The starting design was an antibody Fv modelled against UPF0178 protein OB0454 from Oceanobacillus iheyensis.

Target: MKVYVDADACPVKDIIIKESGKQNIAVTLVTSLSHYSLHEHPSHVETIYVDTGADAADYRIMQLANKGDIIVTQDYGLASLALAKGCYVLHHKGFAYTNHNIDQLLQSRYLSAKERKSGKRTKGPKALTEEDRINFNQLFLQYITK

Starting Fv: VH: QVQLQESGPGLVKPSETLSLTCTVSGFFDEDDKWHWVRQAPGKGLEWLGVINLIGVIMYNTPFTSRLTISVDTSKNQFSLKLSSVTAADTAVYYCARQDDDESEHWGQGTLVTVSS VL: EIVLTQSPDFQSVTPKEKVTITCRASQSEELILHWYQQKPDQSPKLLIKHASKLESGIPSRFSGSGSGTDFTLTINSLEAEDAATYYCQQSYLGRRTFGQGTKLEIK

Co-folded model of the target and the binder:
């Protein structure tokens, strides 16, 4: 079992790196060159840089991931593909994507985007709450232990 | 300012389905969480479940076979259905919104009595 | 399933005294622990978040502490308006559980 992270917009990389290290589980961070960093990571963490194209990270993650691997992403399209491949797919807000909830998630995203285009007031995405970080930590531990 | 109002029938017959709606003033935020909680007369609080627009639906374990929580963003409503009710389901039912700063806003509650 | 046991079930106290209410979790998980106040015929009100963080608008006489399986709500210098039932509540994997409650009366 390995962990693949869509890292450009992942606010829980610190949790993933810390907890996977305790279980000696390999992590691959897939990120665009526009987010290049000199920051060094522990030996169980690898960074793969991709071009800044819209789908480059998704394509690379799907090339690398196998059935039973864990994928962390906020991209519902990537999540749908990864679920079909038999991966476990986690959202940084502390929930797992499933075949049962993915259609509801896609519908919700469509309605929110439609309301923004119509000029109706909506709140944009917020920073993670302390509860969201704890929920993700609990969820991630559930998947990497046992 | 967020306000929540529970509504539905105050009396439900045994074996039927209890249906409640929580109407939210303002708009739904995809990051907020909406909870249902009940309290039997003279008893403590019992969490029933939570829903948000990101895709989290969680039920309290004893209710997983009888409880359905749903949302209708076009009406600013989220709903609860509890099937096969008995007198043990008599309670005040609350809806609550949990905001992105983890503040909570609770409805006033609505009493549902299960009786023939 | 995680069970929260509060102690005491009931306490009659004199104004201006210190009150301590405990909450014990049945399992040693990293729980999110909150405290609520409920006055008669009112909805519950969040007091303390994450064991020790005072909610905005709550008087500073309320405080919380604890970790692991043992948590405490403290009311320093009790006021008459603090007569209520107090609940601890945990969250784990997105599911919440309430304690059975502690009823606090003013003598």
């Amino acid at each position: 079992m390995k962990v693949y992270v869509d890292a450009d917009a992942c606010p829980v990389k610190d949790i993933i790196i810390k907890e996977s290290g305790k279980q000696n589980i390999a992590v691959t961070l897939v990120t665009s060159l526009s987010h290049y960093s000199l920051h060094e990571h522990p030996s169980h963490v690898e960074t793969i840089y991709v071009d800044t194209g819209a789908d480059a990270a998704d394509y690379r993650i799907m090339q690398l991931a196998n059935k039973g691997d864990i994928i962390v992403t906020q991209d519902y399209g990537l999540a749908s593909l990864a679920l079909a491949k038999g991966c476990y797919v986690l959202h940084h807000k502390g929930f797992a994507y499933t075949n049962h909830n993915i259609d509801q998630l896609l519908q919700s995203r469509y309605l929110s985007a439609k309301e923004r285009k119509s000029g109706k007031r909506t709140k944009g995405p917020k920073a993670l709450t302390e509860e969201d970080r704890i929920n993700f930590n609990q969820l991630f531990l559930q998947y990497i232990t046992k | 300012q967020v306000q929540l109002q529970e509504s539905g029938p105050g009396l439900v017959k045994p074996s039927e389905t209890l249906s409640l709606t929580c109407t939210v003033s303002g708009f739904f935020d995809e990051d907020d969480k909406w909870h249902w909680v009940r309290q039997a007369p003279g008893k403590g609080l019992e969490w029933l479940g939570v829903i948000n627009l990101i895709g989290v639906i969680m039920y309290n374990t004893p209710f997983t076979s009888r409880l359905t929580i749903s949302v209708d963003t076009s009406k600013n409503q989220f709903s609860l259905k509890l099937s096969s009710v008995t007198a043990a389901d008599t309670a005040v039912y609350y809806c609550a919104r949990q905001d992105d700063d983890e503040s909570e806003h609770w409805g006033q509650g609505t009493l549902v009595t299960v009786s023939s | 399933e995680i069970v929260l046991t509060q102690s005491p079930d009931f306490q009659s106290v004199t104004p201006k005294e210190k009150v301590t209410i405990t909450c014990r979790a049945s399992q040693s998980e990293e729980l999110i622990l909150h405290w609520y106040q409920q006055k008669p015929d009112q909805s519950p009100k969040l007091l303390i978040k994450h064991a020790s963080k005072l909610e905005s608008g709550i008087p500073s006489r309320f405080s919380g502490s604890g970790s692991g399986t043992d948590f405490t709500l403290t009311i320093n210098s009790l006021e008459a308006e603090d007569a209520a039932t107090y609940y601890c509540q945990q969250s784990y994997l997105g599911r919440r559980t309430f304690g059975q409650g502690t009823k606090l009366e003013i003598k």

All structures and binding effects here came from prediction, so read them as plausible estimates rather than measurements. HC and LC mark heavy- and light-chain residues, numbered sequentially along each chain; residues without that prefix are the target's.

HC Phe27 lay against Arg121, Thr122 and Lys123, and HC Ile54 against Lys93 and Phe95. Salt bridges joined HC Asp31 to Lys93, HC Asp100 to Lys126, HC Lys33 to Glu131 and Asp132, and LC Lys53 to Glu130. LC Ile32 covered Glu131 and Ile134, while LC Tyr92 and LC Leu93 met Gln138 further along that helix.

The first variant combined HC L53G with LC K53E and was predicted to be neutral. The glycine lost a backbone hydrogen bond to Ser108, and the glutamate replaced the Glu130 salt bridge with a like-charge approach. The contacts did not explain why this was tolerated. The starting design remained the parent.

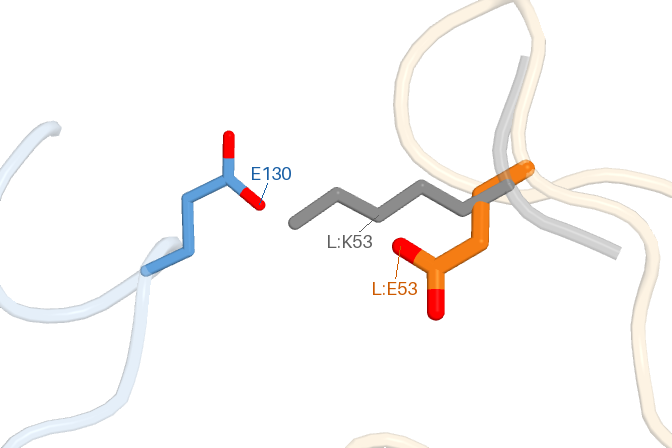
LC K53E beside target Glu130, with the old side chain gray, the new one orange and target residues blue. Throughout, dashed lines are the polar contacts of just the one model drawn; the discussion ignores those that don't recur across predictions.

With HC F27V, HC K33Y and LC E30H together, predicted affinity rose. HC Tyr33 traded the lysine's salt bridges for a hydrogen bond to Asp132, HC Val27 gave up the phenylalanine's packing, and LC His30 kept a backbone hydrogen bond to Gln138. New hydrogen bonds linked the HC Ile54 backbone to Tyr76 and framework HC Thr73 to Glu115. The Fv may have seated better overall, though no single mutation could be credited. This became the parent.

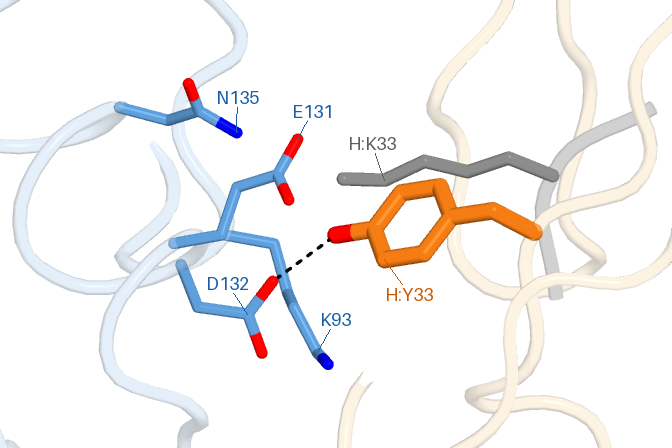
HC K33Y with target Lys93, Glu131, Asp132 and Asn135.

The combination of HC E30N, HC E102S and LC I32H was far inferior by the score and was dropped. In the parent, HC Glu102 hydrogen-bonded to Thr129 and the backbone of Glu130 and Glu131, LC Ile32 supplied nonpolar packing, and HC Glu30 only grazed Thr122. Serine may have been too short or histidine too polar, but the variant could not be placed reliably enough to tell.

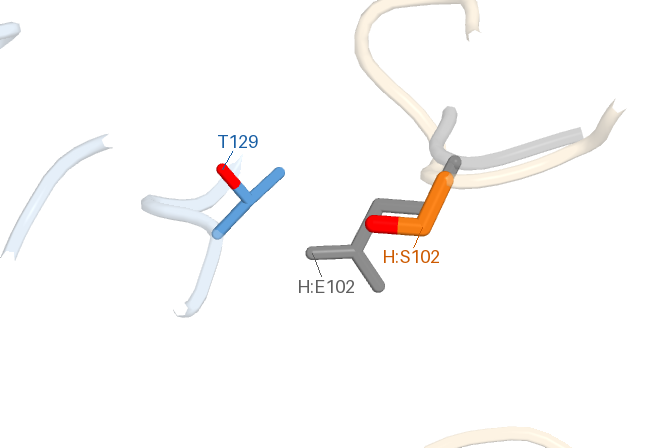
HC E102S near target Thr129, with the old binder laid onto the new pose.

Pairing HC M58I with LC I32L was predicted to impair binding severely. HC Met58 had brushed Gly94 and Phe95, whereas isoleucine made no consistent contact. LC Leu32 still met Glu131 and Ile134, but the hydrogen bonds from HC Thr73 to Glu115 and HC Glu102 to Thr129 disappeared. Small shape changes perhaps spread across the interface, and neither mutation was kept.

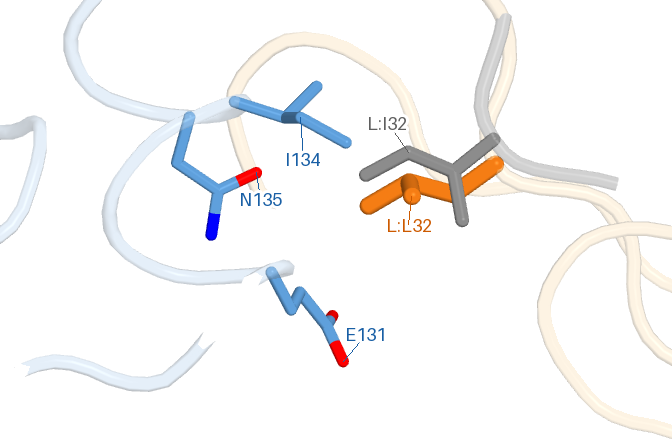
LC I32L with target Glu131, Ile134 and Asn135.

LC K53R alone was predicted to be harmless, though no improvement. Arginine preserved the Glu130 salt bridge, as one might expect from another long cation, and the parent stayed as it was.

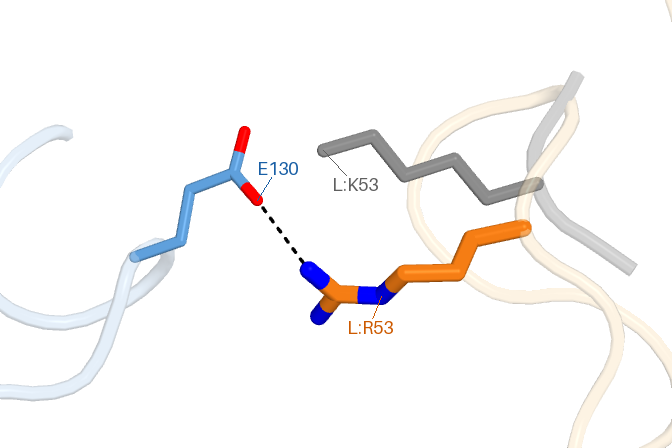
LC K53R beside target Glu130.

Predicted affinity fell sharply with HC D31I, which was discarded. The aspartate had both packed against Lys126 and hydrogen-bonded to its backbone. Isoleucine, with no polar side-chain atoms, kept only the packing, and the salt bridge from HC Asp29 to Lys126 also vanished. This target loop apparently needed polar partners as well as surface contact.

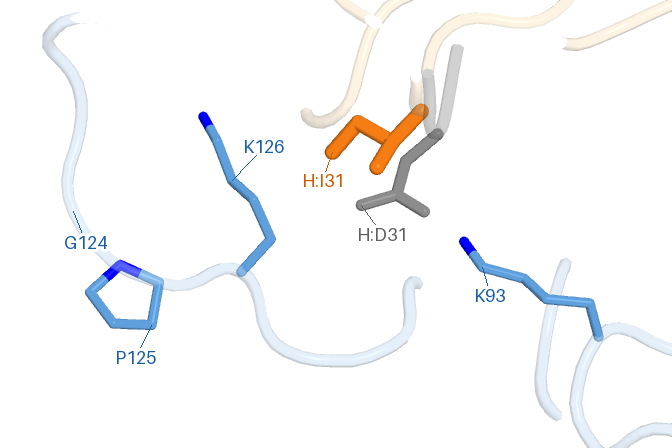
HC D31I with target Lys93, Gly124, Pro125 and Lys126.

A variant carrying HC I57T, HC D100S and LC Y92L was predicted to be strongly deleterious. HC Ser100 offered Lys126 a hydrogen bond in place of a salt bridge. HC position 57 still only skimmed Gln104, and LC Leu92 still rested on Gln138. Losing the charge pair was a plausible cost, though it was not tested separately. The parent was retained.

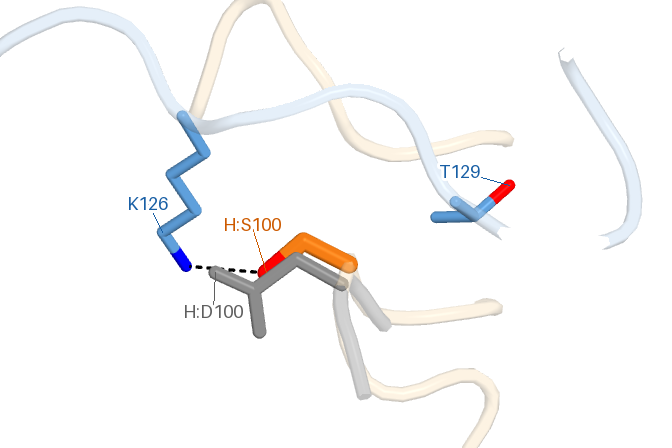
HC D100S with target Lys126 and Thr129.

HC G55W was inferior by the score and was not kept. Where glycine had scarcely reached Phe95 and Leu105, tryptophan packed against Tyr76, Lys93, Phe95 and Lys126. However, HC Ile54 came off His91 and Lys93, and HC Asp29 lost its Lys126 salt bridge. The large ring seemingly displaced more useful contacts than it supplied.

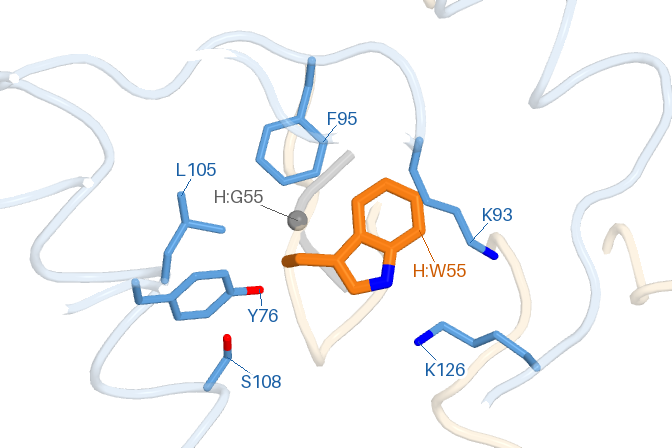
HC G55W among target Tyr76, Lys93, Phe95, Leu105, Ser108 and Lys126.

LC G94N was predicted to improve binding. The glycine had made only glancing contact with Asn135, while asparagine hydrogen-bonded to that residue and to the backbone of target Gly94. An amide can both donate and accept hydrogen bonds, which probably suited this polar spot. The mutation was carried into the new parent.

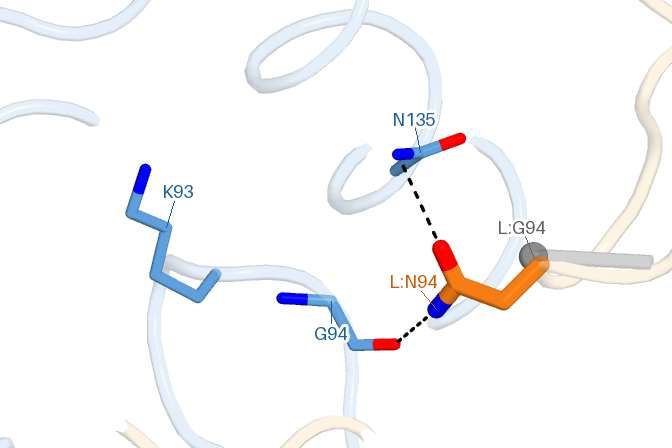
LC G94N with target Lys93, Gly94 and Asn135.

On that background, LC I32L by itself was predicted to be harmful. Leucine touched Glu131 and Ile134 as isoleucine had, but the pose shifted, LC His50 left Glu131, and HC Glu102 lost its bond to the Glu130 backbone. Isoleucine branches nearer the main chain, and that shape may have fitted the helix better. It stayed in place.

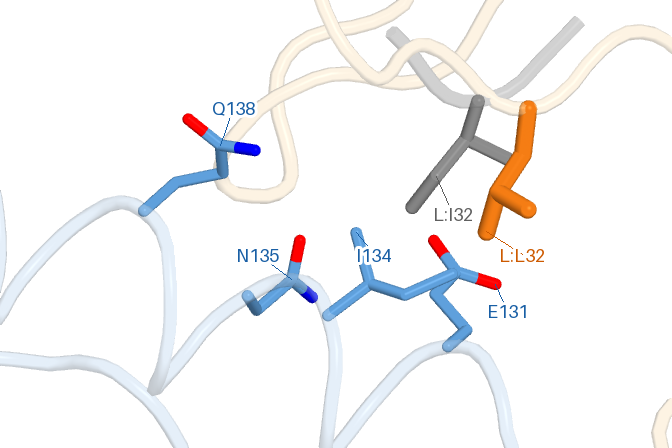
LC I32L with target Glu131, Ile134, Asn135 and Gln138.

HC D29S plus LC R96F brought a large fall in predicted affinity, and both were dropped. HC Ser29 packed against Lys126 and hydrogen-bonded to the Gly124 backbone, but lacked the aspartate's salt bridge to Lys126. LC Arg96 had paired with Glu131, whereas phenylalanine found no lasting partner. The bridge from HC Asp100 to Lys126 went too. Poorer charge pairing was a likely cause, with each mutation's share unknown.

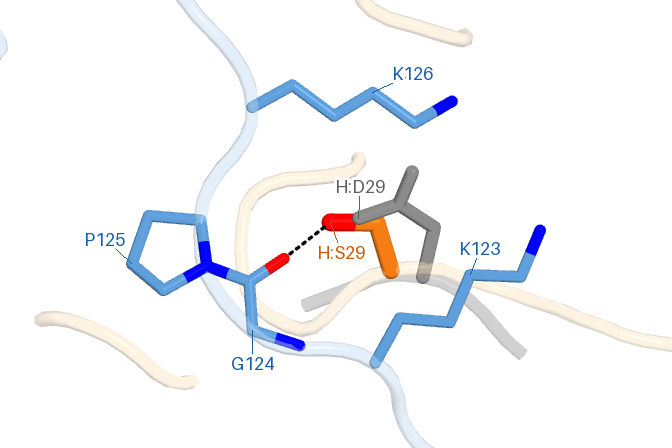
HC D29S with target Lys123, Gly124, Pro125 and Lys126.

Tested singly, LC Y92L was predicted to be deleterious. Either side chain lay against Gln138, but with leucine HC Glu102 lost its bonds to Thr129 and the Glu130 backbone, as in the earlier variant containing this mutation. The broad tyrosine ring may have helped orient the Fv, and the parent kept it.

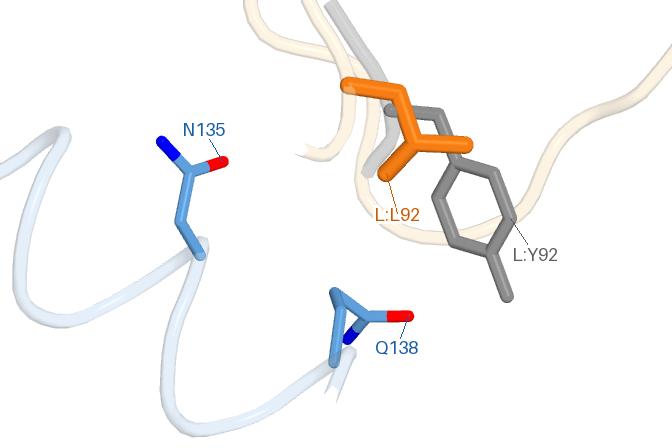
LC Y92L with target Asn135 and Gln138.

HC V27D left predicted affinity about level. Valine had hardly reached Lys123, while aspartate formed salt bridges with both Arg121 and Lys123. The cost of taking charges out of water, or the lost bridge from LC Arg96 to Glu131, may have offset that gain. The parent was unchanged.

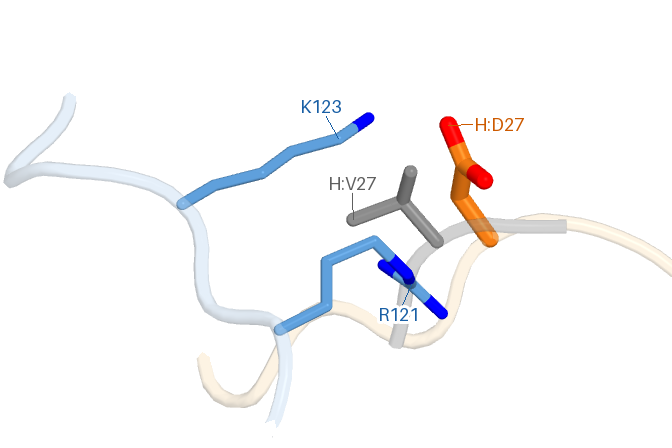
HC V27D with target Arg121 and Lys123.

HC E30D with LC H30V was predicted to be slightly beneficial, and both were kept. The shorter HC Asp30 gave up a salt bridge to Arg116, and LC Val30 lost the histidine's contacts with Gln138 and Leu141. Meanwhile, LC Leu31 settled against Ile134 and Gln138. That packing may have compensated, but other polar contacts were also lost, so the small gain had no clear explanation.

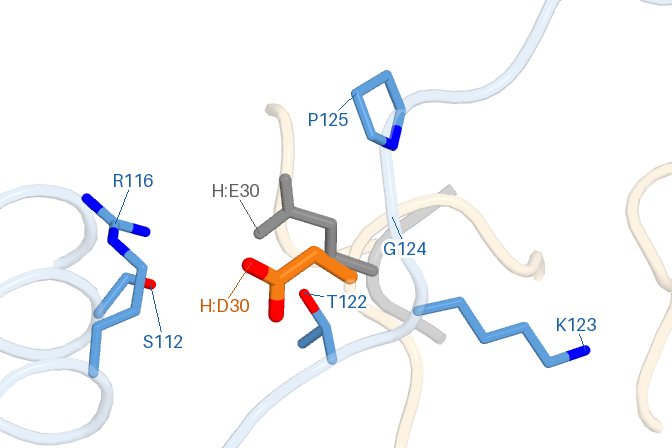
HC E30D with target Ser112, Arg116 and Thr122 through Pro125.

This variant was the best overall and far superior to the start by the score. Its net mutations were HC F27V, HC E30D, HC K33Y, LC E30V and LC G94N, and its interface was modelled with confidence.

Final Fv: VH: QVQLQESGPGLVKPSETLSLTCTVSGVFDDDDYWHWVRQAPGKGLEWLGVINLIGVIMYNTPFTSRLTISVDTSKNQFSLKLSSVTAADTAVYYCARQDDDESEHWGQGTLVTVSS VL: EIVLTQSPDFQSVTPKEKVTITCRASQSEVLILHWYQQKPDQSPKLLIKHASKLESGIPSRFSGSGSGTDFTLTINSLEAEDAATYYCQQSYLNRRTFGQGTKLEIK

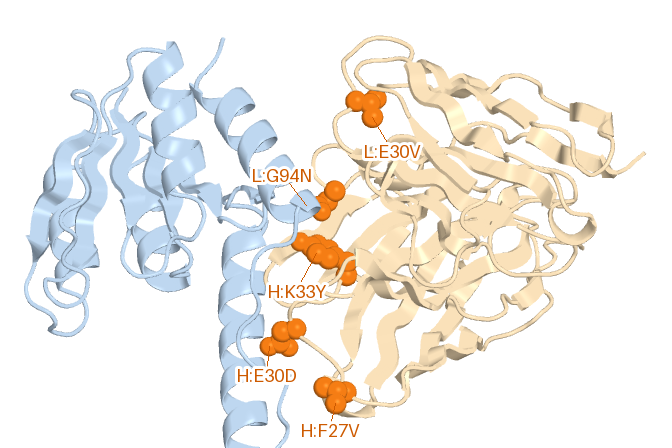
The final complex, with the target pale blue, the binder pale orange and side chains that differ from the start as orange spheres.

For this target, the predictions favored aspartates around Lys126, at HC positions 29, 31 and 100, with the most direct evidence for HC Asp31. The stretch from Thr129 to Asp132 was held largely by hydrogen bonds from HC Tyr33, HC Gln98, HC Glu102 and LC His34. Along the helix, the preferred side chains were LC Ile32 against Ile134, aromatic LC Tyr92 against Gln138, and the amide of LC Asn94 at Asn135, with LC Leu31 and LC Leu93 adding packing. HC Ile54 covered His91 and Lys93.

The predictions disfavored isoleucine at HC position 31, tryptophan's bulk at HC position 55, and leucine at LC positions 32 or 92. Charge pairing at HC position 27 and LC position 53 appeared to matter little, so the modelled interface gave more reason to protect its central contacts than to add salt bridges there.